Designing a nanobody against a heavy-metal-associated domain

The target is a heavy-metal-associated domain-containing protein from Arenibacter, possibly just one domain of it.

Target sequence: MWAVAKIQHLKTDADRLKIIRNLNRILDIRVVDVDVLEGKLFFRYKNSFAFEQAKRELYRIGYPMITYTRSGEPNESTDQSYWT

Starting nanobody: QVQLQESGGGLVQAGGSLRLSCAASGSTFNIIMMGWYRQAPGKEREQVAGILYTGATFYADSVKGRFTISRDNDTVYLQMNSLKPEDTAVYYCAAYKNISGDVILLTPYWGQGTQVTVSS

A model of the two together, with the target as the first chain:
């Protein structure tokens, strides 16, 4: 599964590196790309638990998700996220 | 309002190669990712590869080093090398559009699927 998220305060290469470093420590998370110009983060995740861990970690390090879109798979997803 | 047309499937011997194509048409300007999924009989559909509007790519572990996704305008290709019998599946193209405003889990647009059969 993959997601794209718009990230608050993502403006520099230093922000990009901090996000990559902290997210890649999470089991079942792999950063795919960080678009600093658009303030977007692209990452893979194994399950909804891993997605929520990434969301919490981003909040903890000062880079909260503003908006996000997750890939739909043919299996049933019970993702109950609502946008803030 | 996005139509996806797949082609390039077929029968091939193990160790062989195939190249899948997916042409997107319609309202394609806000597509953020295109990718390939596959589904074998009695199994769940699984993600094979994806390519972002940035050009960044990603792959399932089972196909890394053998499959290559690429993009030319609104057409996405999947080069499949060193094919194995376990790669036998219906391969689906998918496209994801960004929704303006609030966050909603975006359902992808799907192609019709193309059969890939790898004989031993």
């Amino acid at each position: 599964m993959w997601a794209v998220a718009k990230i608050q305060h993502l403006k520099t290469d230093a922000d990009r590196l901090k996000i990559i470093r902290n997210l890649n420590r999470i089991l079942d998370i792999r950063v795919v790309d960080v678009d600093v110009l658009e303030g977007k983060l692209f990452f893979r995740y194994k399950n909804s638990f891993a997605f929520e861990q990434a969301k919490r970690e981003l909040y903890r390090i000062g880079y909260p998700m503003i908006t996000y879109t997750r890939s739909g798979e043919p299996n049933e997803s019970t993702d109950q996220s609502y946008w803030t | 309002q996005v139509q996806l047309q797949e082609s390039g499937g077929g029968l091939v011997q193990a160790g062989g190669s195939l190249r899948l194509s997916c042409a997107a048409s319609g309202s394609t300007f806000n597509i953020i990712m295109m990718g390939w999924y596959r589904q074998a009989p009695g199994k769940e559909r699984e993600q094979v590869a994806g390519i972002l509007y940035t050009g960044a790519t990603f792959y399932a572990d089972s196909v890394k080093g053998r499959f290559t996704i690429s993009r030319d305008n609104d057409t996405v290709y999947l080069q499949m090398n060193s094919l194995k019998p376990e790669d036998t599946a219906v391969y689906y193209c998918a496209a994801y559009k960004n929704i303006s405003g609030d966050v909603i889990l975006l359902t992808p647009y799907w192609g019709q699927g193309t059969q890939v059969t790898v004989s031993s």

The site lies mainly on the target's strands, where Trp2, Val4, Val32 and Phe42 offer nonpolar surface among the charges of Lys6, Asp33, Asp35, Lys40 and Arg44. The binder approaches chiefly through its CDR2 and CDR3 loops. Numbering is sequential along each chain, with no antibody scheme. Nothing here is measured, as all structures and effects on binding are computed.

The first variant is I104L, in CDR3, where isoleucine only grazes the target's Thr69. The predicted effect on binding is favorable, and this becomes the running best. The pose shifts, and the leucine rests against target Val4, Ala5 and Lys6, with a backbone hydrogen bond to Thr69. Branching farther from the backbone may let it settle better onto these strands.

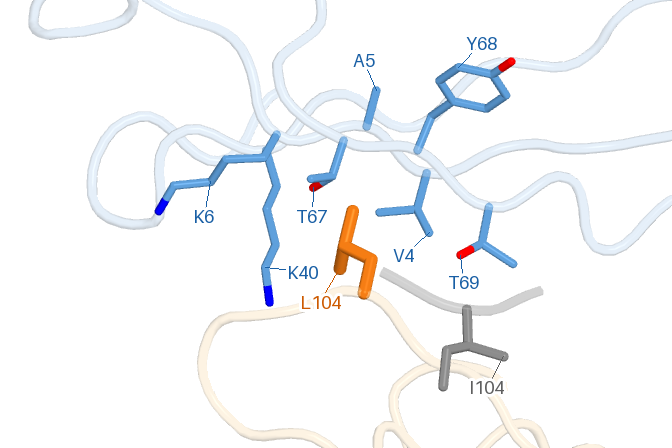
I104L near target Val4, Ala5, Lys6 and Thr69, with the old side chain gray, the new one orange and target residues blue. Throughout, dashed lines are the polar contacts of just the one model drawn; the text follows the consensus of the predictions, so the two can differ.

L52K/T57P edits CDR2, where Leu52 lies against the target's Val32 and Phe42, and Thr57 brushes Val32. Predicted affinity falls sharply relative to the running best, and the pair is dropped. No reliable complex emerges. A charge on a nonpolar patch or a proline constraining the backbone could each be responsible.

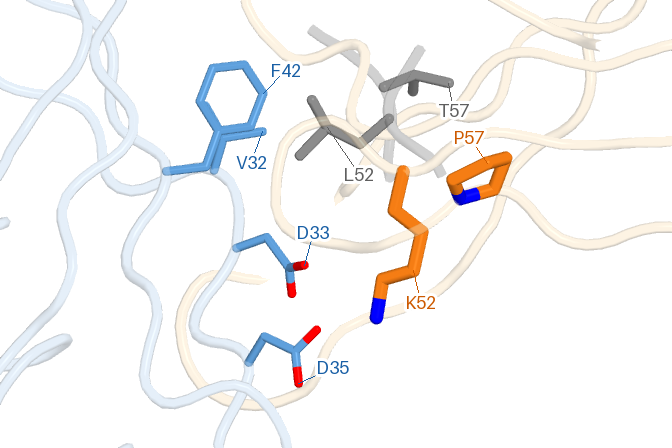
L52K/T57P beside target Val32, Asp33, Asp35 and Phe42.

F58Y adds a hydroxyl to a CDR2 ring that contacts the target's Trp2, Val32 and Arg44. With this edit, the complex is expected to be far less stable, so phenylalanine stays. The binder cannot be placed with confidence. Perhaps the hydroxyl lacks room or a hydrogen-bond partner.

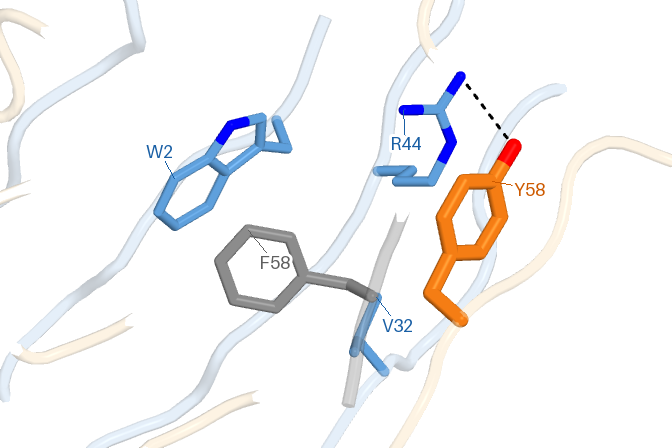
F58Y with target Trp2, Val32 and Arg44.

T57R/F58Y combines that tyrosine with arginine in place of Thr57, which lightly touches target Val32. The computed effect on binding is strongly unfavorable, and neither edit is kept. The pose is again uncertain. Since F58Y does this alone, we learn only that the arginine does not rescue it.

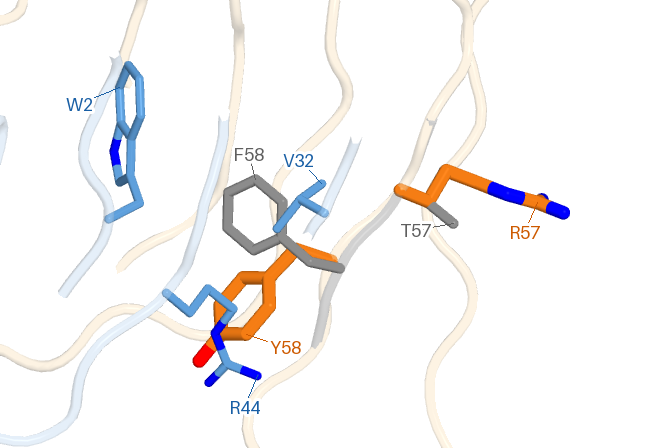
T57R/F58Y overlaid on the earlier pose, near target Trp2, Val32 and Arg44.

G101D replaces a CDR3 glycine that has no persistent contact with the target. Predicted affinity increases, giving a new running best. The aspartate forms a salt bridge with target Lys40 and a backbone hydrogen bond to Lys6. These gains apparently outweigh repulsion from the target's nearby Glu38.

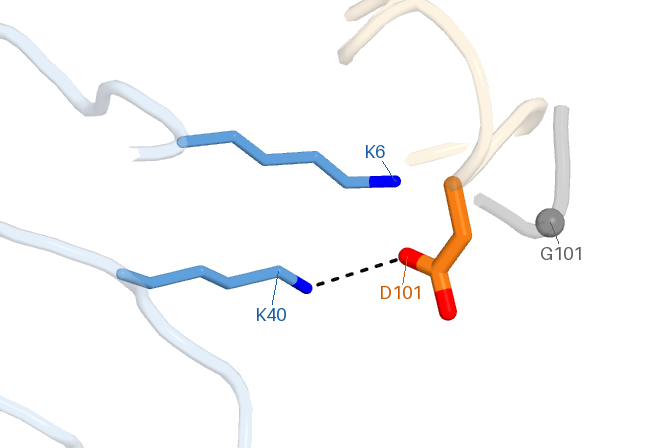
G101D with target Lys6 and Lys40.

Y96F/L105D edits CDR3 twice. Tyr96 contacts the target's Trp2 and Ser71 and hydrogen-bonds to the Ser71 backbone, while Leu105 makes no regular contact. The modelled complex becomes less stable, and the variant is set aside. Phe96 keeps the packing without the hydrogen bond, and Asp105 just reaches target Thr69. Binder Asp101 also loses its backbone bond to Lys6, and Leu104 its contact with Val4 and Ala5, suggesting a disturbed loop.

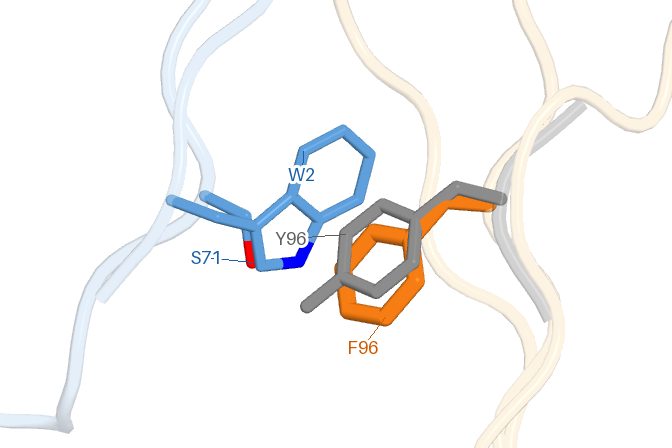
Y96F with target Trp2 and Ser71.

Y96L/L104I replaces the same tyrosine and reverts Leu104, which now sits against target Val4, Ala5, Lys6 and Tyr68. The predicted effect on binding is unfavorable, so the running best stands. In a shifted pose, Leu96 meets target Trp2 and Trp83, and Ile104 retains much of the strand contact. However, binder Phe58 leaves Trp2 and Asp101 loses its salt bridge to Lys40. These losses may explain the result, though neither edit can be singled out.

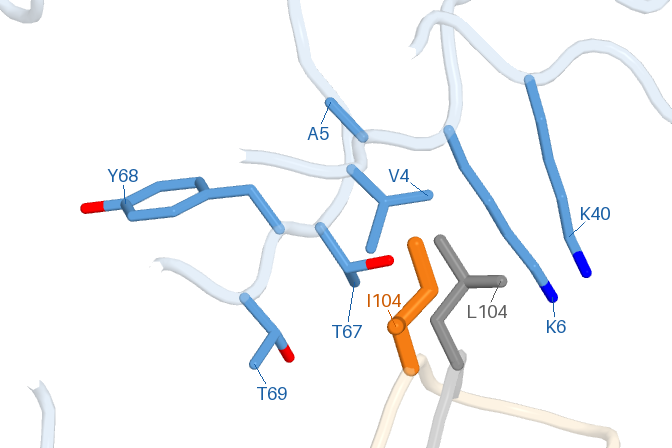
L104I among target Val4, Ala5, Lys6, Tyr68 and Thr69.

L52I/V103D changes the CDR2 leucine on target Val32 and Phe42, and a CDR3 valine that by now only skims Thr67. Affinity is predicted to rise, and both edits are carried forward. Ile52 contacts Phe42, while Asp103 lightly touches Thr67 and Thr69. Elsewhere, binder Tyr53 gains packing with Asp35, and Leu104 regains its backbone bond to Thr69. The benefit may therefore be indirect, and could come from either edit.

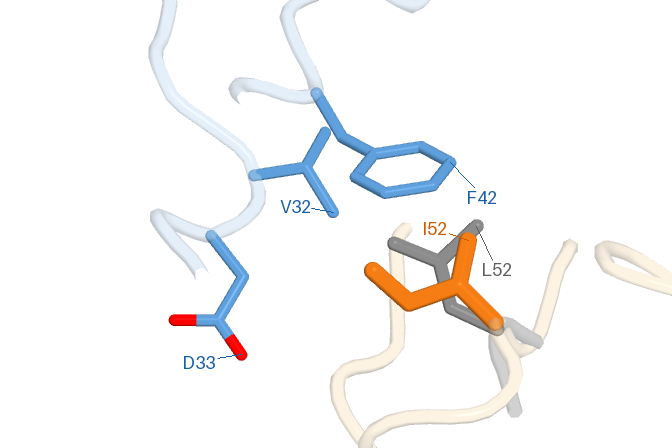
L52I with target Val32, Asp33 and Phe42.

N98L/P108R alters two CDR3 residues: Asn98 grazes the target's Lys40, and Pro108 has no lasting contact. With this pair, the complex is expected to be more stable, and it becomes the running best. Leu98 still only grazes Lys40, and Arg108 brushes target Ser71 and Asn75. Such faint contacts do not explain the gain.

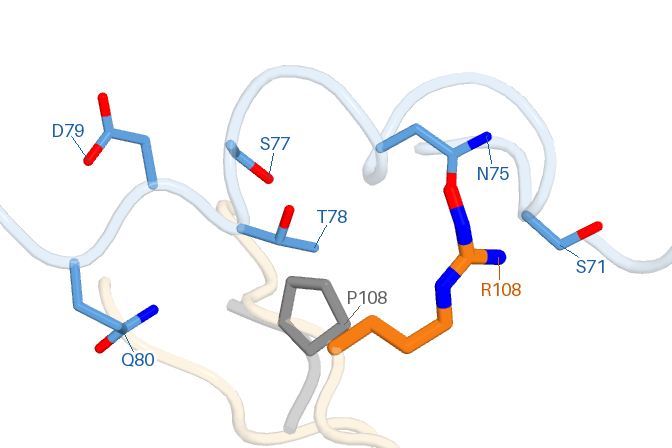
P108R near target Ser71, Asn75, Ser77 and Asp79.

R108N replaces that arginine, with its light touch on target Ser71 and Asn75. The computed effect on binding is about neutral, so arginine stays. The asparagine just reaches target Ser77, suggesting that the positive charge here matters little.

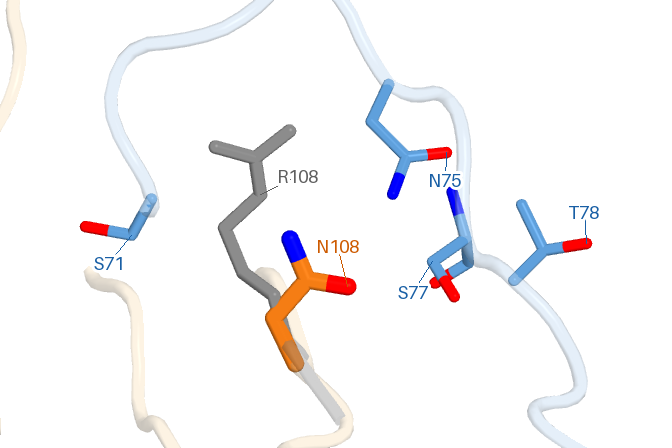
R108N near target Ser71, Asn75, Ser77 and Thr78.

M33W/T54N edits CDR1's Met33, which lies on target Trp2, and CDR2's Thr54, which hydrogen-bonds to Asp33 and contacts Asp35. Predicted affinity decreases greatly, and the pair is discarded. The new tryptophan still meets Trp2, and the asparagine still bonds to Asp33. But binder positions 53 and 54 lose their packing with Asp35, and Ala56 leaves Val32 and Asp33. Either larger side chain might be prying CDR2 away.

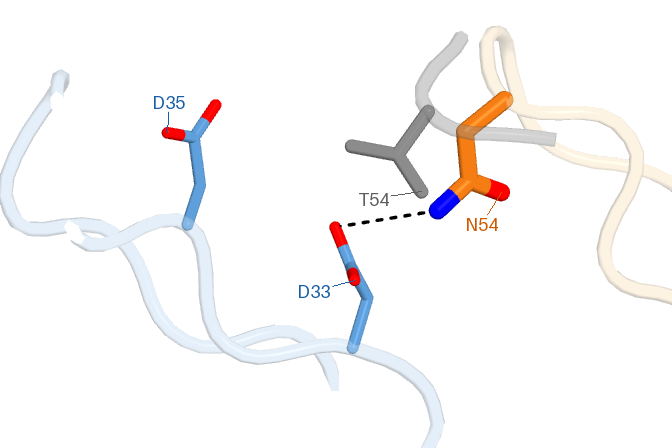
T54N with target Asp33 and Asp35.

D102Y replaces a CDR3 aspartate in marginal contact with the target's Lys6 and Thr67. The modelled complex is about as stable as before, and the edit is not adopted. Tyr102 makes a backbone hydrogen bond to Lys6, and binder Arg108 gains a bond to the Ser71 backbone. Extra contacts evidently need not add up to a predicted gain.

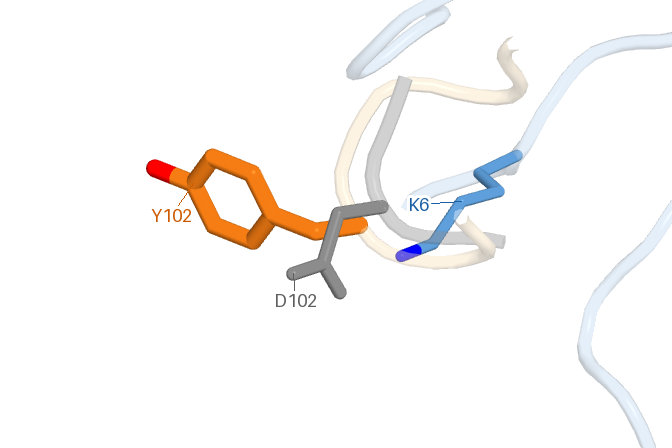
D102Y with target Lys6.

I52N puts a polar residue where CDR2's isoleucine leans on target Phe42. The predicted effect on binding is negligible, so isoleucine remains. The asparagine keeps the Phe42 contact and hydrogen-bonds to target Asp33, while binder Met33 gains contact with Phe42. A polar group seems acceptable here when it finds a partner.

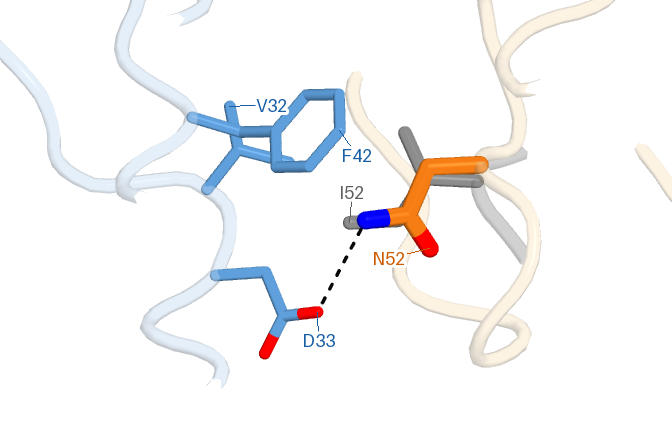
I52N with target Val32, Asp33 and Phe42.

Y53W enlarges a CDR2 ring that touches the target's Asp35 and Phe42 and hydrogen-bonds to Asp35. Computed affinity increases, and this variant becomes the running best. Tryptophan preserves those interactions and extends to target Val4 and Lys40. Neighboring contacts adjust, with binder Ile52 regaining Val32 and Phe58 losing Trp2. The indole probably suits this spot because it covers more surface while still offering a hydrogen-bond donor.

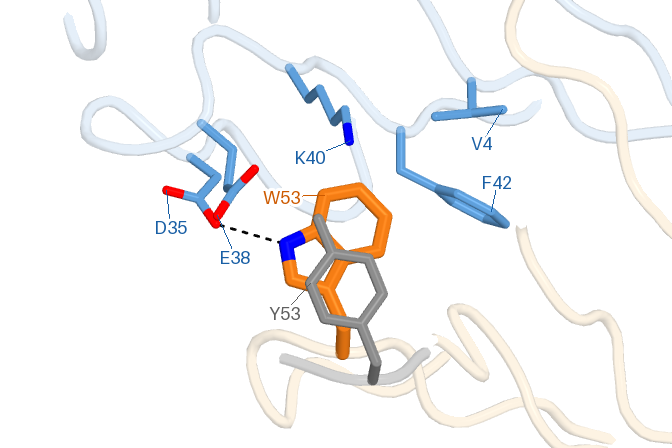
Y53W among target Val4, Asp35, Lys40 and Phe42.

D101T removes the CDR3 charge that now forms salt bridges with target Lys6 and Lys40, close to Glu38. The complex is then expected to be less stable, so aspartate is retained. Threonine keeps the backbone bond to Lys6 but loses the salt bridges. Together with G101D, this points to the negative charge as the useful feature.

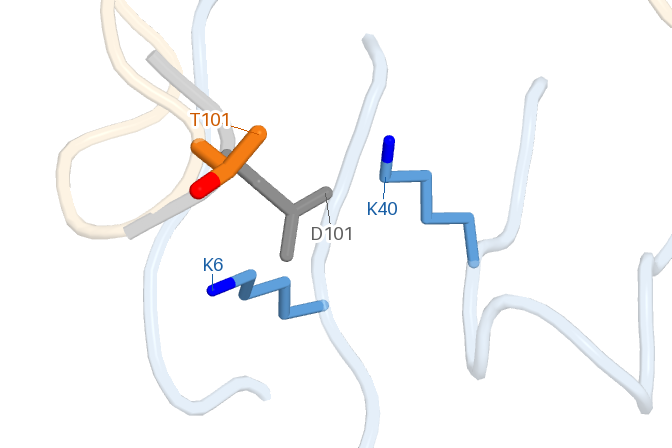
D101T with target Lys6 and Lys40.

M33R replaces the CDR1 methionine, now nestled against the target's Trp2 and Phe42. The predicted effect on binding is strongly unfavorable, and methionine stays. No dependable pose is found. Arginine may be too long, or too costly to strip of water, for this aromatic patch.

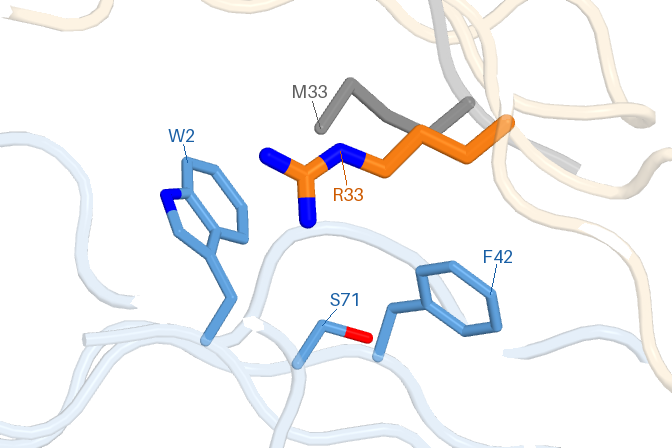
M33R with target Trp2, Phe42 and Ser71.

Y96F is tried alone, with CDR3's Tyr96 now against target Trp2 and Trp83 and no longer bonded to Ser71. Predicted affinity is roughly maintained, and the running best is unchanged. Phenylalanine keeps the Trp2 contact, so the hydroxyl appears dispensable here. This casts suspicion on L105D in the earlier pair, although the surrounding design has since changed.

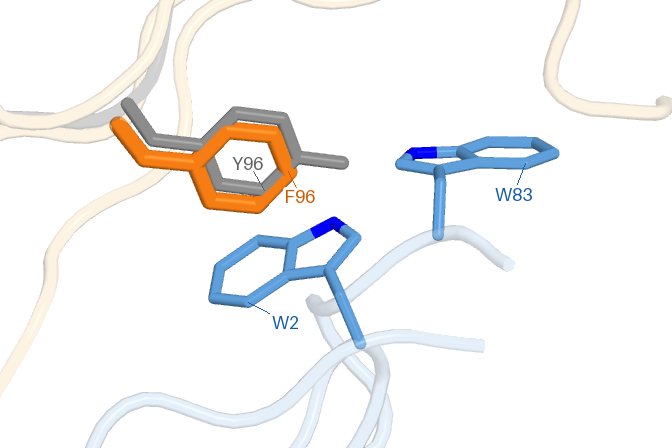
Y96F with target Trp2 and Trp83.

L104Y/L106P replaces two CDR3 leucines. Leu104 spans target Val4, Ala5, Lys6, Thr67 and Tyr68, with a backbone bond to Thr69, and Leu106 contacts Trp2, Thr69 and Trp83. The modelled complex is far less stable, and both leucines stay. The binder's placement becomes uncertain. Tyrosine may crowd the strands, or proline may distort the loop.

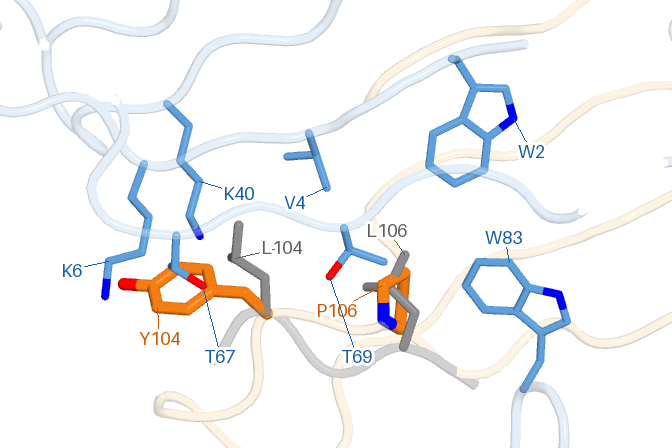
L104Y/L106P overlaid on the earlier pose, near target Trp2, Val4, Lys6, Thr69 and Trp83.

The overall best design carries L52I/Y53W/N98L/G101D/V103D/I104L/P108R. It is predicted to bind far better than the start, and its interface is modelled with confidence.

Final sequence: QVQLQESGGGLVQAGGSLRLSCAASGSTFNIIMMGWYRQAPGKEREQVAGIIWTGATFYADSVKGRFTISRDNDTVYLQMNSLKPEDTAVYYCAAYKLISDDDLLLTRYWGQGTQVTVSS

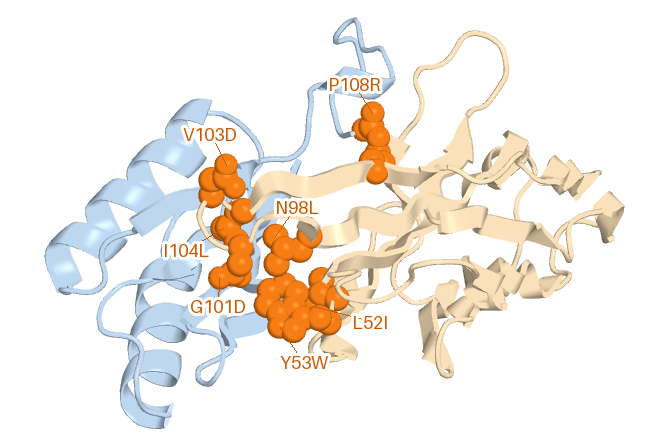
The final complex, with the target pale blue, the binder pale orange and side chains that differ from the start as orange spheres.

Across the target's Trp2, Val32 and Phe42, the predictions favor nonpolar binder side chains: Met33, Ile52, Phe58 and an aromatic ring at 96. Position 52 also tolerates asparagine, and 96 takes tyrosine or phenylalanine. At the target's Asp33 and Asp35, they favor hydrogen-bond donors that also pack closely, with Trp53 preferred to tyrosine and Thr54 retained.

In CDR3, the predictions favor a negative charge at 101, facing the target's Lys6 and Lys40, and leucine at 104, lying across the strands near Val4 and Thr69. Binder Leu106 adds contact with target Trp2 and Trp83, while positions 102 and 108 look more permissive.

The predictions argue against arginine at binder position 33, tyrosine at 58 and loss of the charge at 101. L52K/T57P, M33W/T54N, Y96F/L105D, Y96L/L104I and L104Y/L106P are disfavored as pairs, so the blame within each remains uncertain.